The target is methionyl-tRNA formyltransferase from Bacillota.

Target sequence: MNIEIEPLFTERVDFDTFSKSDLRAVKIVNCEEVPKSSKLLKFTLDDGTNDERIILSGIKEFYRPEELIGKNVIAILNLPPRNMMGMESNGMLLSFECKVDGKEIVKLSFIDDGVIPGSKLY

Starting nanobody, numbered sequentially along the chain: QVQLVESGGGLVQAGGSLRLSCAASGFPISTADSRWYRQAPGKEREWVAAILSTGDPTYYADSVKGRFTISRDNAKNTVYLQMNSLKPEDTAVYYCNVDLLGPFGQVEEYWGQGTQVTVSA

Structure prediction before any mutation:
């Protein structure tokens, strides 16, 4: 079994730069396949506000929507919006990535159910 | 570097046919969802056809269904749009579009420069 993991950092980051990232717990309230896309899932998220947050992610080959609904994950919320397939995506779900025997393994950043959506990660 | 180069456009009489090509470089076309869009003068760009990387399903806008066929040749790294029974309303610049899966679940879209199709009455 050949496990490939990206090596640890080569440069340090200052705290002010790190602190600019708005990392939050979010709850997946809905997840659905994107029509006419082989790659995208559409996530409807509770980010602790009264508004639904939409994030599109290219993880369809790794997960079925039904296994994700109700889960809590970590997201970065303050990336510039992106338009994909005519939809606006606001943020990015964080995931872990490595290779095992040359095959990509992707896992979302699942967190404890007790974490309240919108809680900030420090 | 990802590049898409469209070709095959031109002037054709109504009822005629053209075949557009989108030659891809910098990635295997087999890994991309590939699409054709078009933009007529003074109008917004509209989706025309798609061929997905997984399972090769094809999709068409209602306005072209039955007349246009999208296909892919992985060995030539090229996507095609066969356009039959052309009408003056098909006159537009046609654009090739792909999406590619990047790291961390990021999907990136790329566009070609476009090729002009003009259909005369």
């Amino acid at each position: 079994m050949n496990i490939e993991i990206e090596p640890l950092f080569t440069e340090r980051v200052d705290f002010d730069t790190f602190s600019k990232s708005d990392l939050r717990a979010v709850k997946i309230v809905n997840c659905e396949e994107v029509p006419k896309s082989s790659k995208l899932l559409k996530f409807t998220l509770d980010d602790g506000t009264n508004d639904e947050r939409i994030i599109l992610s290219g993880i369809k080959e790794f997960y079925r929507p039904e296994e994700l609904i109700g889960k809590n994950v970590i997201a970065i919320l303050n990336l510039p919006p992106r338009n994909m397939m005519g939809m606006e995506s606001n943020g990015m779900l964080l995931s872990f990535e490595c290779k095992v025997d040359g095959k990509e393994i992707v896992k979302l950043s699942f967190i404890d159910d007790g974490v309240i959506p919108g809680s900030k990660l420090y | 570097q990802v590049q898409l180069v469209e070709s095959g456009g031109g002037l054709v009489q109504a009822g005629g046919s053209l075949r557009l090509s989108c030659a891809a470089s910098g990635f295997p076309i087999s890994t991309a969802d590939s699409r054709w869009y078009r933009q007529a003068p003074g109008k917004e760009r509209e989706w025309v056809a798609a061929i997905l990387s997984t399972g090769d399903p094809t999709y068409y806008a209602d306005s072209v269904k039955g007349r246009f066929t999208i296909s892919r040749d992985n060995a030539k790294n090229t996507v095609y749009l066969q356009m039959n029974s052309l009408k003056p309303e098909d006159t537009a610049v046609y654009y090739c579009n792909v999406d590619l899966l990047g790291p961390f679940g990021q999907v990136e879209e790329y566009w070609g420069q476009g090729t002009q199709v003009t259909v005369s009455a």

Every structure and effect on binding here is a computer prediction, not a measurement.

## Variant 1: positions 55 and 57

What do p.Gly55Asp and p.Pro57Ala do in CDR2? The variant is predicted to bind about as tightly as the starting design, which remains the reference. Neither position holds a lasting contact with the target before or after, which probably explains the tolerance.

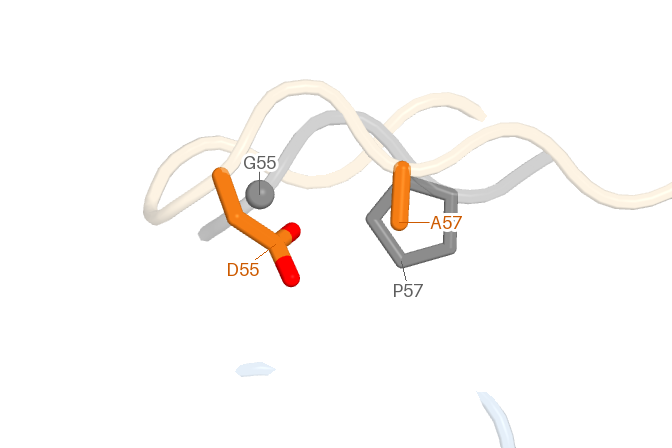
Edits p.Gly55Asp and p.Pro57Ala, with old side chains gray and new ones orange; target residues, blue elsewhere, are too distant to draw. These views use one predicted model apiece and draw its polar contacts as dashes; the text goes by what most predictions agree on, which may be fewer bonds.

## Variant 2: positions 100, 103 and 107

How does CDR3 take p.Leu100Ile, p.Pro103Arg and p.Val107Leu? Predicted binding is essentially unchanged, so the reference stays. Ile100 still only grazes target Lys39, and Leu107 keeps valine's contacts. Arg103 gains salt bridges to target Glu6 and Glu97, but binder Asp33 and Asp99 lose theirs to Lys39, and Leu101 stops resting against it. Gains and losses may cancel.

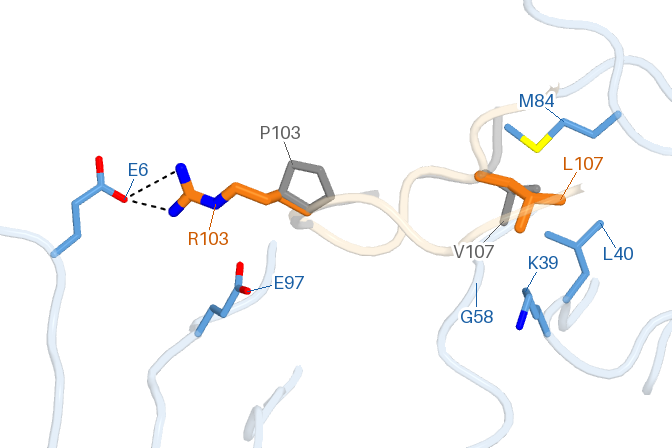
Edits p.Val107Leu and p.Pro103Arg, with target Glu6, Lys39, Leu40 and Glu97.

## Variant 3: positions 33, 59 and 99

What follows from p.Asp33Gly, p.Tyr59Trp and p.Asp99Glu, one in each CDR? The variant is predicted to bind far more weakly and is dropped. It has no reliable docking position. In the reference, Asp33 hydrogen-bonds to target Ser38, both aspartates pair with target Lys39, and Tyr59 lies against target Lys36. Disturbing that loop's partners together may be too much.

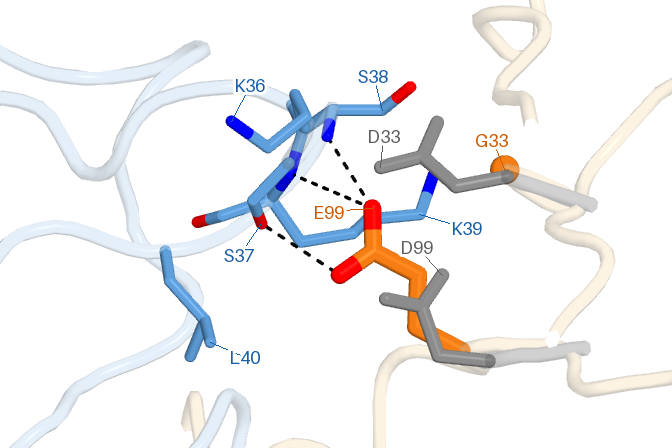
Edits p.Asp99Glu and p.Asp33Gly beside target residues Lys36 to Leu40.

## Variant 4: positions 52 and 109

What happens with p.Leu52Gly in CDR2 and p.Glu109Gly in CDR3? This pair is predicted to bind much more weakly and is discarded. Its placement on the target is uncertain. Glycine can replace neither Leu52's packing against target Lys36, Ser37 and Ser38 nor Glu109's hydrogen bond to the target Met85 backbone, so either edit could be responsible.

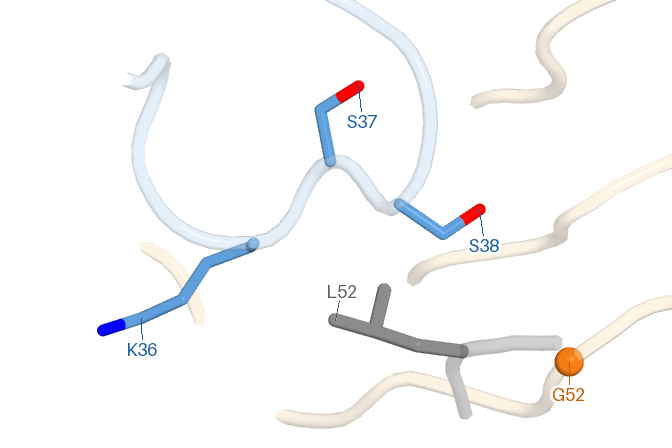
Edit p.Leu52Gly, with target Lys36, Ser37 and Ser38.

## Variant 5: positions 105 and 107

How does CDR3 respond to p.Gly105Asn with p.Val107Leu? The variant is predicted to bind more tightly and becomes the reference. Asn105 keeps the backbone hydrogen bond to target Gly58 and adds packing against Gly58 and Ile59. Leu107 still contacts target Lys39, Leu40 and Arg82, and now reaches Met84. The closer fit seems to outweigh the salt bridges lost by binder Asp33, Asp99 and Glu108.

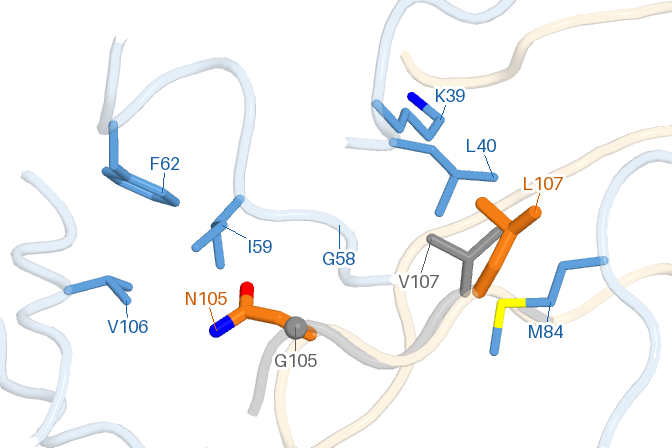
Edits p.Val107Leu and p.Gly105Asn, with target Leu40, Gly58, Ile59 and Met84.

## Variant 6: positions 33, 53 and 100

What comes of p.Asp33Glu, p.Ser53Gly and p.Leu100Phe across the CDRs? The design is predicted to bind far more weakly and is set aside. The longer Glu33 gains contacts with target Ser37 and Lys39, while Phe100 stays peripheral. However, Gly53 gives up serine's hydrogen bonds to target Ser38 and Lys39, and binder Thr31 and Gln106 also lose hydrogen bonds. No single culprit can be identified.

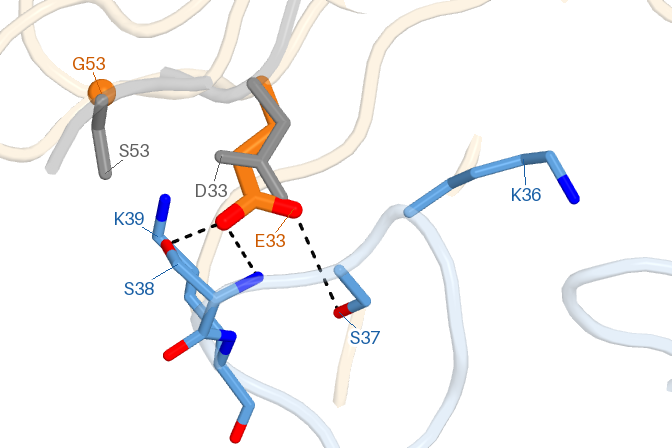
Edits p.Asp33Glu and p.Ser53Gly beside target residues Lys36 to Lys39.

## Variant 7: positions 35 and 105

What is the effect of p.Arg35Pro in CDR1 with p.Asn105Thr in CDR3? The result is predicted to bind much more weakly, and the reference stands. Arg35 hydrogen-bonds to the target Lys36 backbone and packs against target Met85; proline does neither and may distort the binder's backbone. Thr105 trades packing on target Gly58 for a hydrogen bond to Ser57.

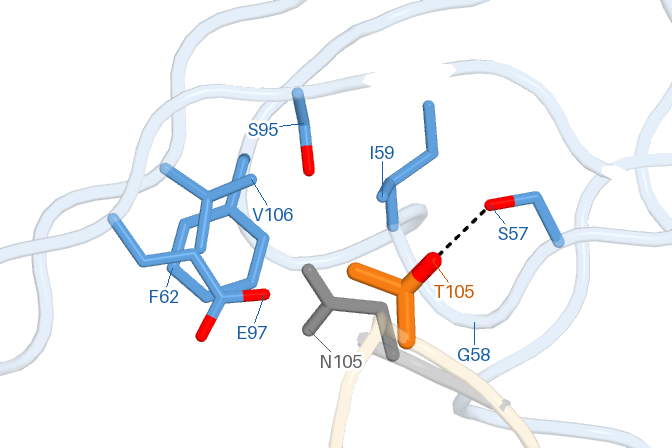
Edit p.Asn105Thr, with target Ser57, Gly58 and Ile59.

## Variant 8: positions 33, 59 and 107

How do p.Asp33Phe, p.Tyr59Lys and p.Leu107Asn fare? Together they are predicted to bind far more weakly, and none is kept. No dependable complex emerges. Plausibly, phenylalanine cannot replace Asp33's hydrogen bonds, lysine is repelled by target Lys36, and polar asparagine poorly suits target Leu40 and Met84.

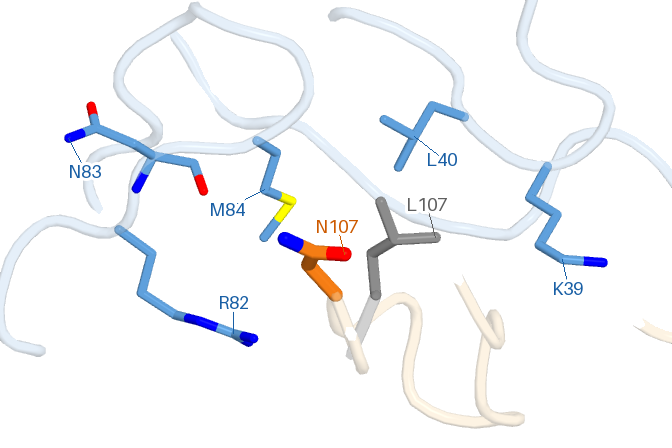
Edit p.Leu107Asn laid onto the reference pose, with target Lys39, Leu40 and Met84.

## Variant 9: positions 31 and 54

What about p.Thr31Ile in CDR1 and p.Thr54Val in CDR2? This variant is predicted to bind more tightly, and both edits carry forward. Each swaps a hydroxyl-bearing side chain for a nonpolar one, yet Ile31 keeps the backbone hydrogen bond to target Lys39 and Val54 still touches target Ser38. Binder Asp33 and Asp99 regain their salt bridges to Lys39, so the benefit may be indirect.

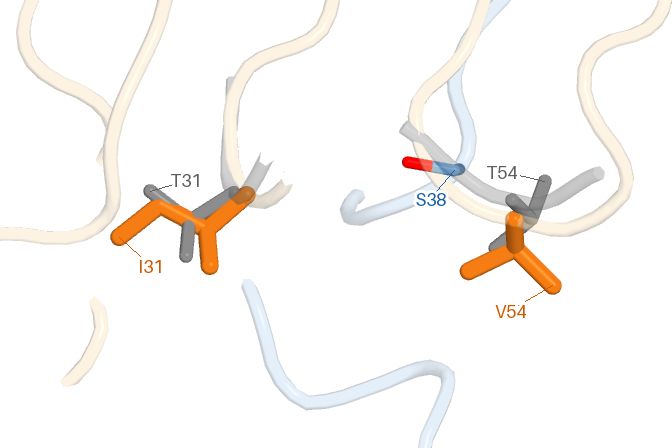
Edits p.Thr31Ile and p.Thr54Val, with target Ser38.

## Variant 10: positions 53, 102 and 105

What do p.Ser53Ile in CDR2 and p.Gly102Asn and p.Asn105Arg in CDR3 bring? The combination is predicted to bind more tightly and takes over as the reference. Arg105 retains asparagine's contacts, extends its packing to target Phe62 and Val106, and forms salt bridges with target Glu61 and Glu104. A long chain with a positive tip suits this partly greasy, partly acidic patch, although the edits share the credit.

Ile53 replaces serine's hydrogen bonds with packing on target Ser38, and Asn102 just brushes target Arg82. Binder Asp99 adds a backbone hydrogen bond to target Lys39, while Asp33 loses its salt bridge and Val54 leaves Ser38.

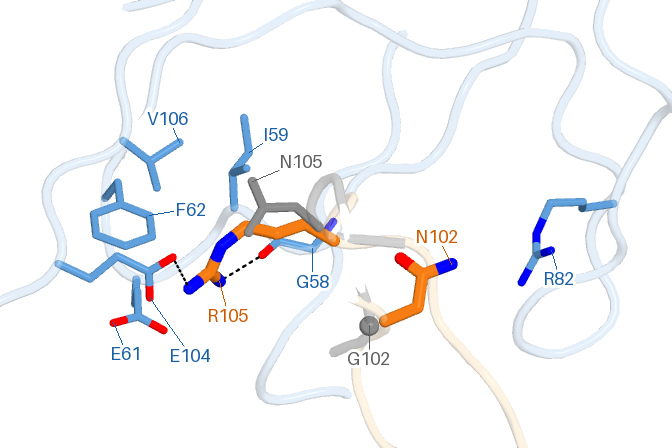
Edits p.Asn105Arg and p.Gly102Asn, with target Glu61, Phe62, Arg82, Glu104 and Val106.

## Variant 11: positions 35 and 107

Where do p.Arg35Ser and p.Leu107Phe lead? The variant is predicted to bind much more weakly and goes no further. Ser35, like proline earlier, loses hold of target Lys36 and Met85. Phe107 keeps target Leu40 and Met84 but loses Lys39 and Met85, perhaps because its rigid ring fits less well. Binder Asp99 also loses its salt bridge.

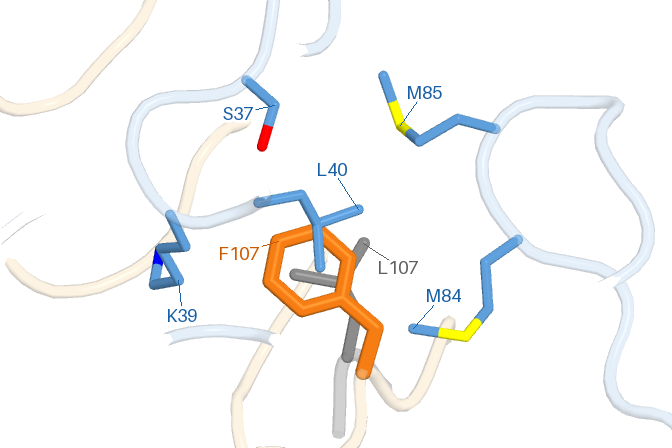
Edit p.Leu107Phe, with target Lys39, Leu40, Met84 and Met85.

## Variant 12: positions 100, 105 and 107

How do p.Leu100Phe, p.Arg105Gly and p.Leu107Ile play out in CDR3? They are predicted to make the design bind far more weakly, so the reference holds. Gly105 loses all of arginine's contacts, even the backbone bond to target Gly58, which is the likeliest cause. Ile107 exchanges target Met85 for Gly58, Phe100 remains marginal, and binder Phe104 slips off target Met92.

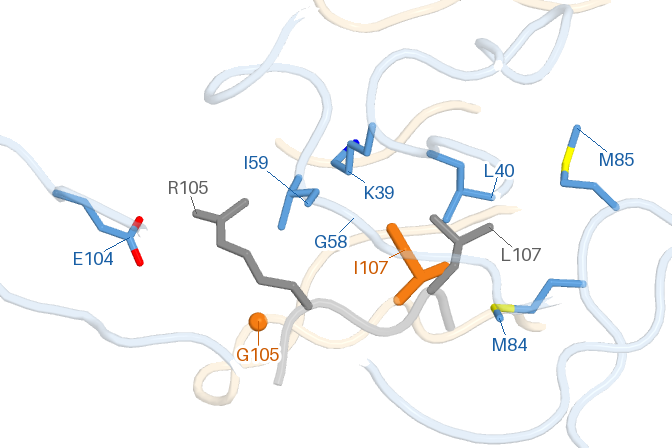
Edits p.Leu107Ile and p.Arg105Gly, with target Leu40, Gly58, Met85 and Glu104.

## Variant 13: positions 31 and 105

What changes with p.Ile31Val and p.Arg105Ile? The pair is predicted to bind more weakly and is not adopted. Val31 preserves the backbone bond to target Lys39. Ile105 still contacts target Gly58, Ile59 and Val106, but loses Phe62 and the salt bridges to Glu61 and Glu104. Nonpolar packing apparently replaces only part of what arginine offers.

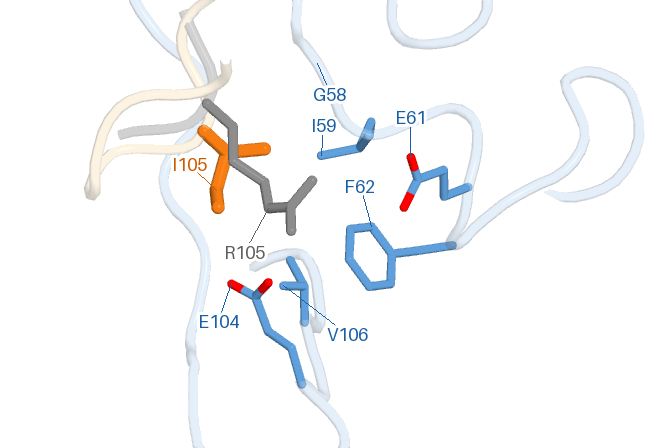
Edit p.Arg105Ile, with target Gly58, Ile59, Glu61, Phe62 and Glu104.

## Variant 14: positions 33 and 105

What results from p.Asp33Met with p.Arg105His? The variant is predicted to bind far more weakly, leaving the reference in place. Its binding position is unresolved. Methionine lacks the carboxylate that engages target Ser38, and histidine, shorter than arginine and mostly uncharged, is unlikely to pair as well with target Glu61 and Glu104.

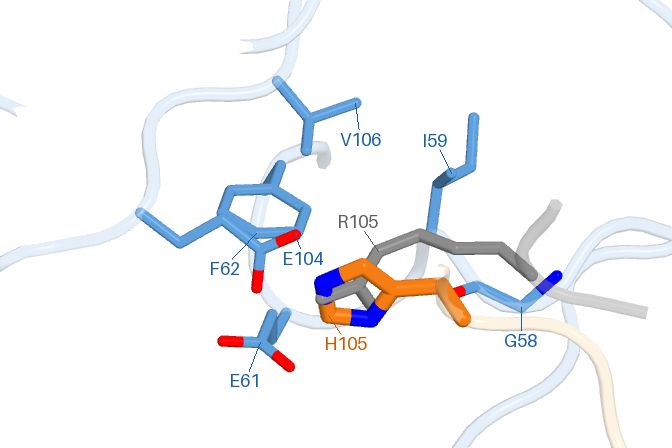
Edit p.Arg105His laid onto the reference pose, with target Glu61, Phe62 and Glu104.

## Variant 15: positions 101 and 106

What do p.Leu101Glu and p.Gln106Trp do in CDR3? This design is predicted to bind much more weakly and is not retained. Glu101 loses leucine's packing against target Lys39 and forms no salt bridge in return. Trp106 adds target Leu79 to glutamine's partners Arg82, Met84 and Met92. Meanwhile binder Arg105 gains target Glu97 but loses Glu61 and Phe62, suggesting that the edits shift the loop unfavorably.

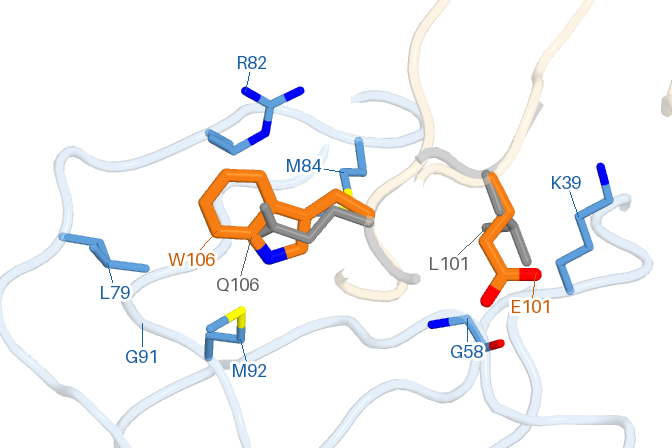
Edits p.Gln106Trp and p.Leu101Glu, with target Lys39, Leu79, Arg82, Met84 and Met92.

## What the predictions favor

Variant 10 is the best overall, with a confidently modelled interface, and is predicted to bind far more tightly than the start. It carries p.Thr31Ile, p.Ser53Ile, p.Thr54Val, p.Gly102Asn, p.Asn105Arg and p.Val107Leu.

Final sequence: QVQLVESGGGLVQAGGSLRLSCAASGFPISIADSRWYRQAPGKEREWVAAILIVGDPTYYADSVKGRFTISRDNAKNTVYLQMNSLKPEDTAVYYCNVDLLNPFRQLEEYWGQGTQVTVSA

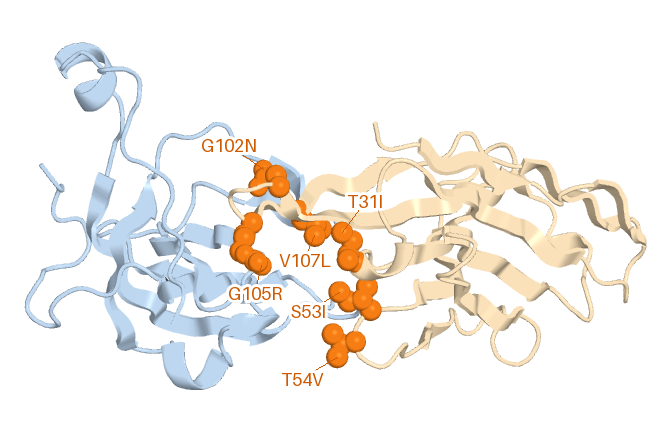
The final complex, with the target pale blue, the binder pale orange and side chains that differ from the start as orange spheres.

The predictions favor a long, positive side chain at binder position 105, lying across target Ile59 and Phe62 and reaching Glu61 and Glu104. At 107 they favor leucine, nestled among target Lys39, Leu40, Met84 and Met85. Nearby, binder Phe104 and Gln106 cover target Met92, and Glu108 pairs with target Arg82.

Along the target's Lys36 to Lys39 loop, they favor keeping binder Asp33 and Arg35 for hydrogen bonds, Asp99 for charge pairing, and Leu52, Tyr59 and Leu101 for packing. Nonpolar residues are accommodated at 31, 53 and 54.

They argue against replacing Asp33 or Arg35, cutting contact residues back to glycine, or putting aromatic rings at 100 or 107. Because edits always came in groups, these preferences are inferences about individual positions.